The target was the carrier domain-containing protein from a Verrucomicrobiota bacterium, or possibly one domain of it: MPTELTDEQIKKVNHEFRRCREGTAEAIINLRRTGDTALIPEILRGIVWRYVRPEAREQVEKASLETPLSALGMDSLMMLEVVLDVQDALDVTVEDAELRRVKTFNDVSELLMQRFTEIHQAA

The starting design was an 88-residue minibinder: SDELQDFHIRFMFAIAGKLAKSPEKFDEILEESLKKARKKYKDKPDFVKVVEEYIKMLRKNKGRVLKSIKKYPKQYLKYEKDLDELLN

The site was a largely helical surface where the target's hydrophobic L77, M79, L80, L84 and L99 lay among acidic residues, including E81, D85, D91, E95 and D96, with basic R100 and K103 to one side. The binder met it with helices 1, 3 and 4 and a loop bearing Y72. All structures and outcomes here came from modelling and remain unverified by experiment.

The predicted outcome for D2→M + R64→V, compared with the starting design, was a loss. The binder's D2 had formed a salt bridge with the target's K103, while R64 on helix 3 had lain against target L84 and paired with D85. Neither uncharged replacement found a steady partner, so the starting design remained the current lead.

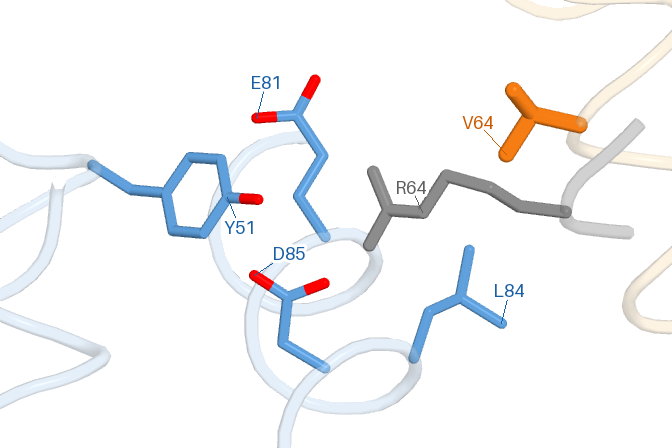
R64→V beside target Y51, E81, L84 and D85, with the old side chain in gray, the new one in orange and target residues in blue. The close-ups each come from a single predicted structure, whose polar contacts are dashed; the text counts only contacts that most of the models share.

Predicted binding under M12→F + N61→R was improved. On helix 1, the phenylalanine traded methionine's contact with target M79 for L80 and V83. On helix 3, the asparagine had merely rested against target E81, whereas arginine formed a salt bridge with it. Either change could have helped, and this mutant became the current lead.

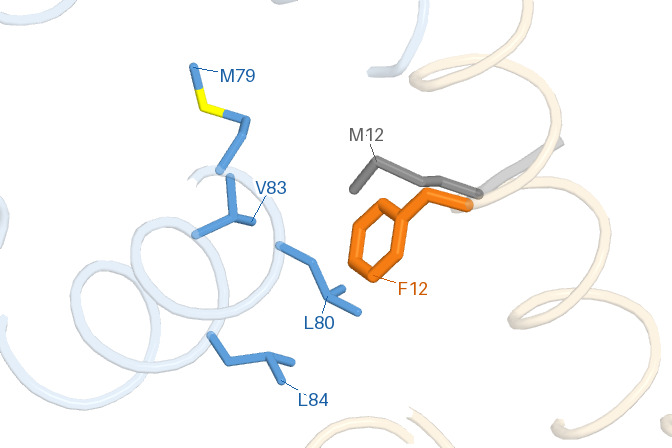
M12→F with target M79, L80, V83 and L84.

The F13→L + R61→Y + R64→I mutant lost much of its predicted affinity, and the model could not place it reliably. It gave up the helix 1 ring that had covered target V94, E95, D96 and L99, along with the arginines paired with E81 and D85. The damage could not be assigned to any one replacement.

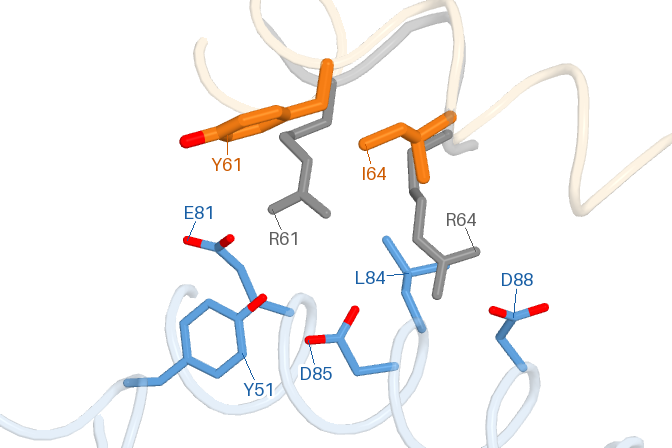
R64→I + R61→Y laid onto the earlier design's pose, near target E81, L84, D85 and D88.

For F13→N + Y72→H, the computed result was a large loss, again without a trustworthy binding position. Asparagine put a small polar group where F13 had packed, and histidine probably lacked the reach for Y72's hydrogen bond to target D91.

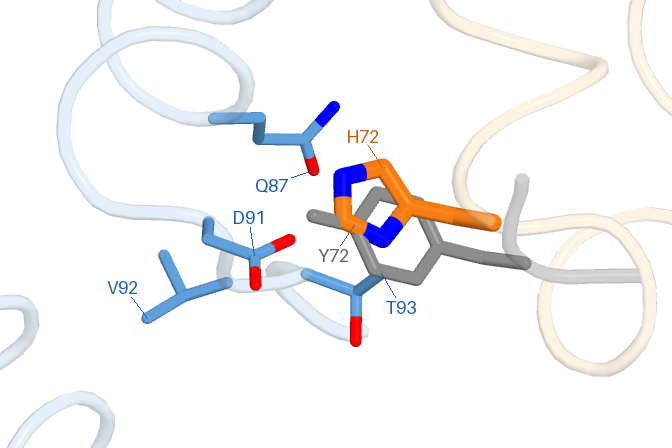
Y72→H with target Q87, D91, V92 and T93.

Modelled binding under H8→F + Y54→F was preserved. Both original residues, on helices 1 and 3, had hydrogen-bonded to target S76. Without those bonds, F8 packed against target S76, L77 and L80, and F54 against L80. Hydrophobic contact may have offset the polar losses, and the current lead stayed.

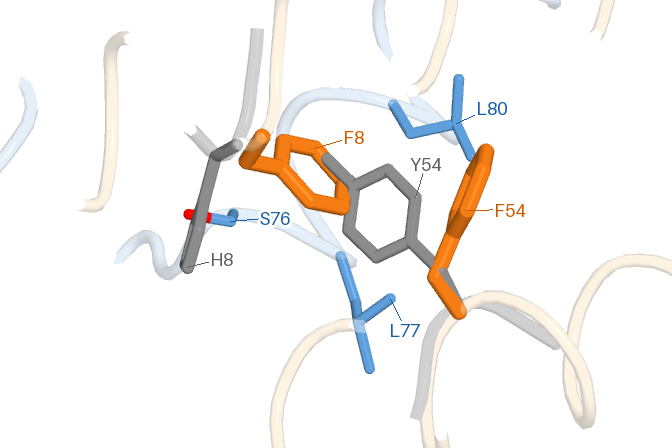
H8→F + Y54→F with target S76, L77 and L80.

The D2→H + I9→V mutant kept its predicted affinity, but was not carried forward. D2 had by now only grazed target K103, so there was little for histidine to lose. On helix 1, the smaller valine still reached isoleucine's partners, target D96, L99 and R100.

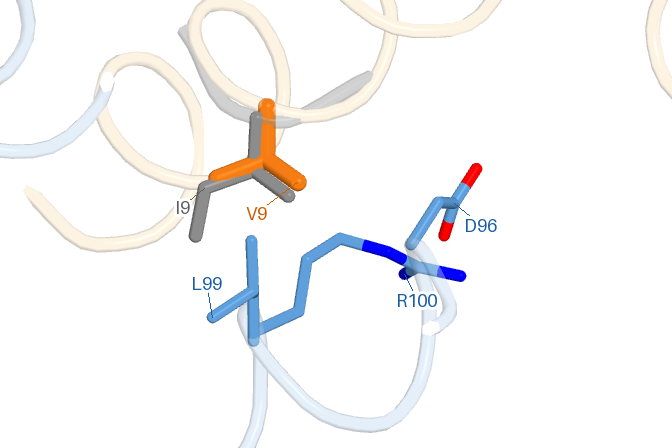
I9→V with target D96, L99 and R100.

Against the current lead, F12→M + F13→Y was a wash in the model and was set aside. Methionine touched target M79 and L80 instead of L80 and V83. Tyrosine retained F13's packing and added a hydrogen bond to the backbone of target V94, suggesting that a hydroxyl was tolerated on this ring.

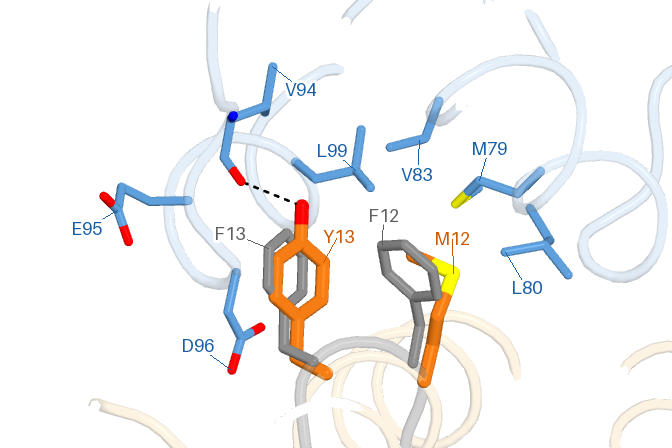
F13→Y + F12→M with target M79, L80, V83 and V94, E95, D96 and L99.

Predicted binding under R61→N + Y72→F was severely impaired, and the binder adopted a different pose. N61 made no lasting contact in place of the salt bridge to target E81. F72, lacking the hydroxyl that had bonded to target D91, ended up against E81, L84 and D85. Those polar links may have helped set the binder's orientation.

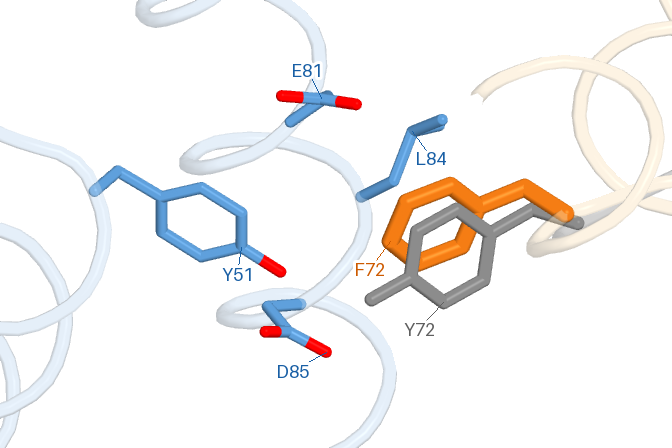
Y72→F near target Y51, E81, L84 and D85, with the old binder laid onto the new pose.

The F13→M + R64→H mutant suffered a steep drop in computed affinity as the binder shifted. M13 lay against target L80, away from the V94 to L99 stretch. H64 hydrogen-bonded to target E81, giving up arginine's hold on L84 and D85. New salt bridges elsewhere apparently did not compensate.

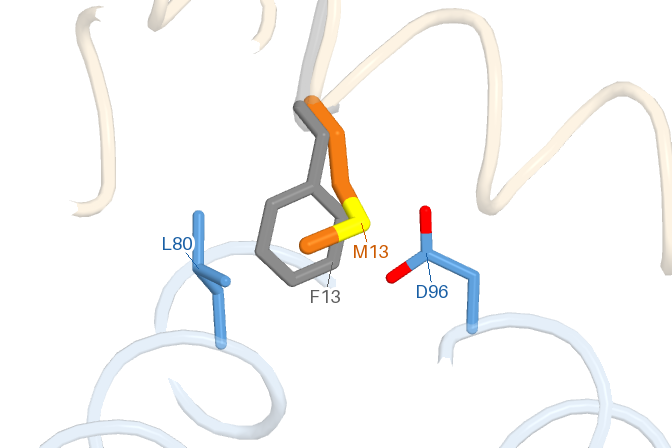
F13→M near target L80 and D96, with the old binder laid onto the new pose.

The predicted outcome for H8→M + E53→Q was a gain. Methionine exchanged the hydrogen bond to target S76 for packing across S76, L77 and L80, while Q53 on helix 3 still touched L77. F8 had made similar contacts without a gain, so methionine's flexibility or the removal of a negative charge near an acidic surface may have mattered. This mutant became the current lead.

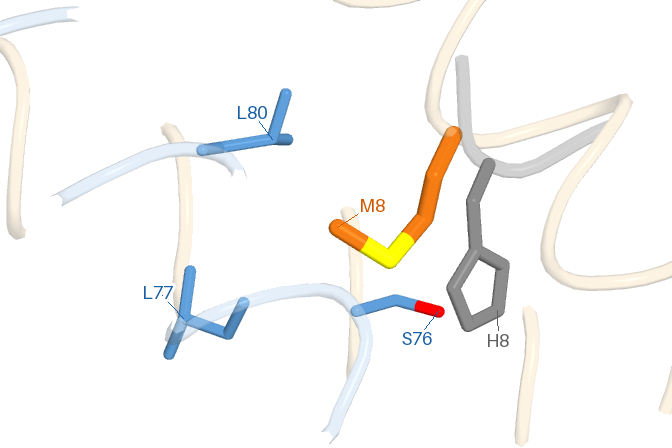
H8→M with target S76, L77 and L80.

Modelled binding under I9→F + R38→K + M57→Y was improved. The larger F9 reached target M79 and L99, leaving D96 but keeping R100. On helix 3, Y57 packed less broadly than methionine but added a hydrogen bond to target E81. Position 38, on helix 2, had no regular target contact before or after. The rings were the likelier contributors, and all three replacements entered the current lead.

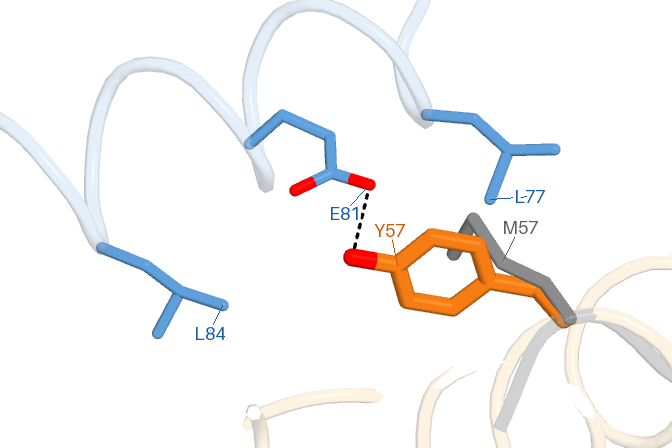
M57→Y near target L77, E81 and L84, with the old binder laid onto the new pose.

The F13→W + Y72→L + Y79→S mutant lost predicted affinity heavily and had no dependable placement. Leucine could not supply Y72's hydrogen bonds to target Q87 and D91, and serine was probably too short for those that Y79, on helix 4, had made to E95 and D96. Tryptophan may also have been too bulky.

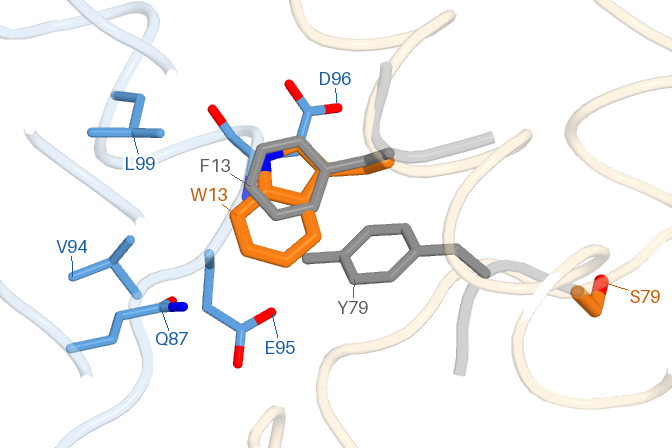
F13→W + Y79→S laid onto the earlier design's pose, near target Q87, V94, E95, D96 and L99.

For S68→L + Y72→F, the computed result was a loss. L68 on helix 3 packed against target Q87, which serine had only brushed. F72 nestled against target D91, V92, T93 and I119 but could not hydrogen-bond, and the binder's Y57 and R61 lost their polar links to E81. The added packing seemingly could not replace these interactions.

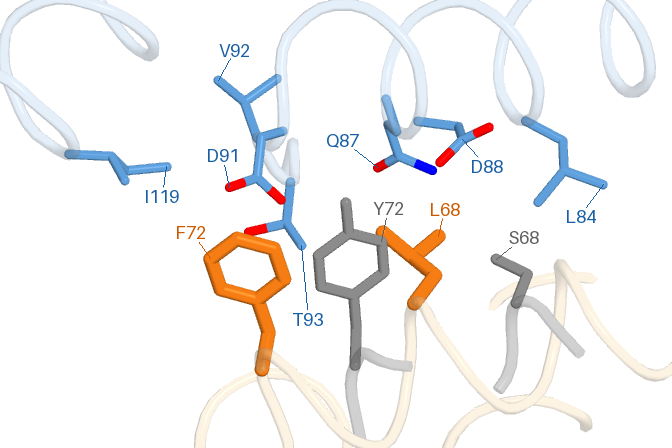
Y72→F + S68→L with target L84, Q87, D88, D91, V92, T93 and I119.

Predicted binding under R61→N + R64→N was sharply impaired, with no convincing complex. The arginines had formed salt bridges with target E81, D85 and D88. Asparagine was polar but short and neutral, suggesting that this acidic patch called for reach and positive charge.

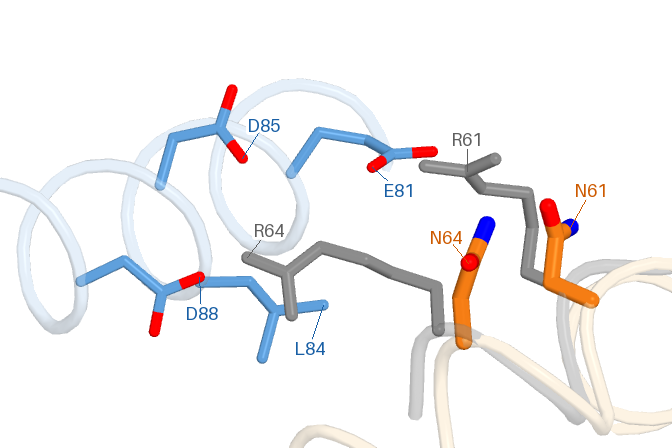
R64→N + R61→N laid onto the earlier design's pose, near target E81, L84, D85 and D88.

The M8→S + F9→D + Y54→T mutant lost affinity in the model. S8 scarcely reached target S76, and T54 gave up tyrosine's contacts with S76 and L77. D9 replaced packing against target M79, L99 and R100 with a negative charge near D96. Reduced packing and repulsion probably both contributed.

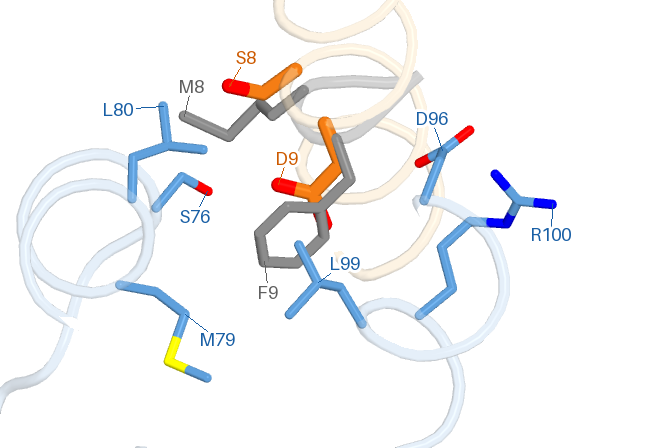
F9→D + M8→S with target S76, M79, L80, D96, L99 and R100.

The predicted outcome for Q5→L + F9→I + R64→L was a loss. L5 on helix 1 gained a contact with target S76 where glutamine had none, while I9 touched D96 rather than M79. L64 kept neither arginine's contact with target L84 nor its salt bridges to D85 and D88, a plausible source of the decline.

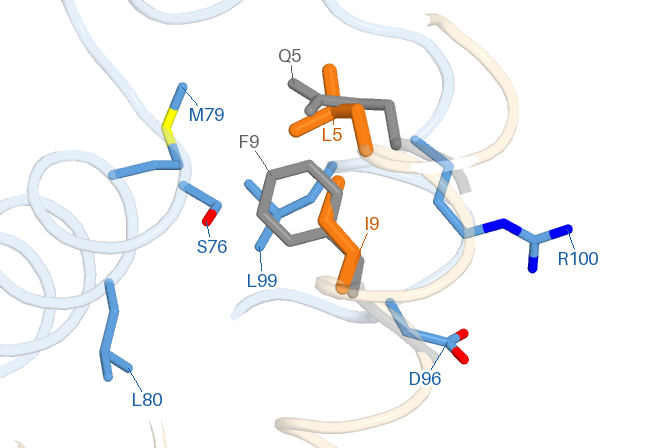
F9→I + Q5→L with target S76, M79, L80, D96, L99 and R100.

Computed binding under Q5→R + Y54→L was improved. Where glutamine had been unengaged, arginine packed against target R100 and hydrogen-bonded to the backbone of R100 and V102, despite the like charge of nearby K103. L54 lost tyrosine's hydrogen bond to target S76 and only skimmed L77 and L80. R5 therefore seemed the likelier source of the gain, and both replacements were kept.

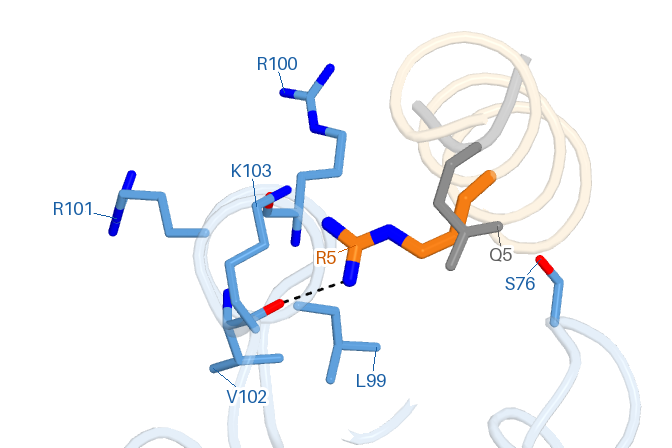
Q5→R with target S76, L99, R100, R101, V102 and K103.

That mutant was the best overall, with a confidently modelled interface and far better predicted binding than the starting design. It carried Q5→R + H8→M + I9→F + M12→F + R38→K + E53→Q + Y54→L + M57→Y + N61→R.

Its sequence was: SDELRDFMFRFFFAIAGKLAKSPEKFDEILEESLKKAKKKYKDKPDFVKVVEQLIKYLRKRKGRVLKSIKKYPKQYLKYEKDLDELLN

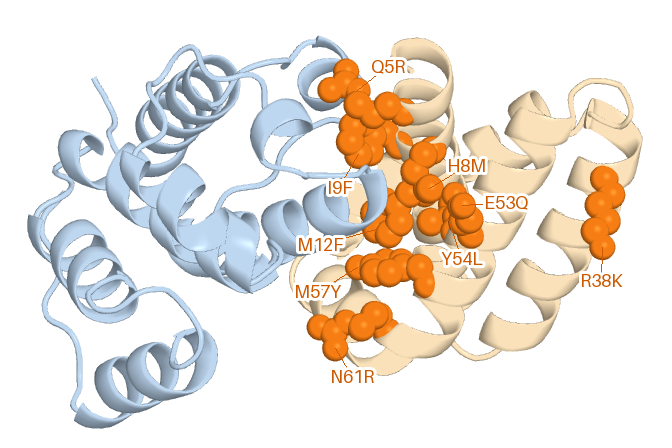
The final complex, with the target in pale blue, the binder in pale orange and side chains that differ from the start as orange spheres.

Overall, the predictions favored a hydrophobic face on helix 1, with binder M8, F9 and F12 covering target S76, L77, M79, L80 and L99, and phenylalanine or tyrosine at position 13 against D96 and L99. Around it they favored long or hydrogen-bonding side chains: binder Y57 and R61 at target E81, R64 at D85 and D88, Y72 at Q87 and D91, Y79 at E95 and D96, and R5 at the backbone of R100 and V102. Binder positions 2 and 54 appeared more forgiving.

The changes to avoid were an acid at binder position 9, other side chains tried at 13, and removal of the arginines at 61 and 64 or the tyrosine at 72. Because replacements were always tested together, these preferences remained inferences from combinations rather than effects of single residues.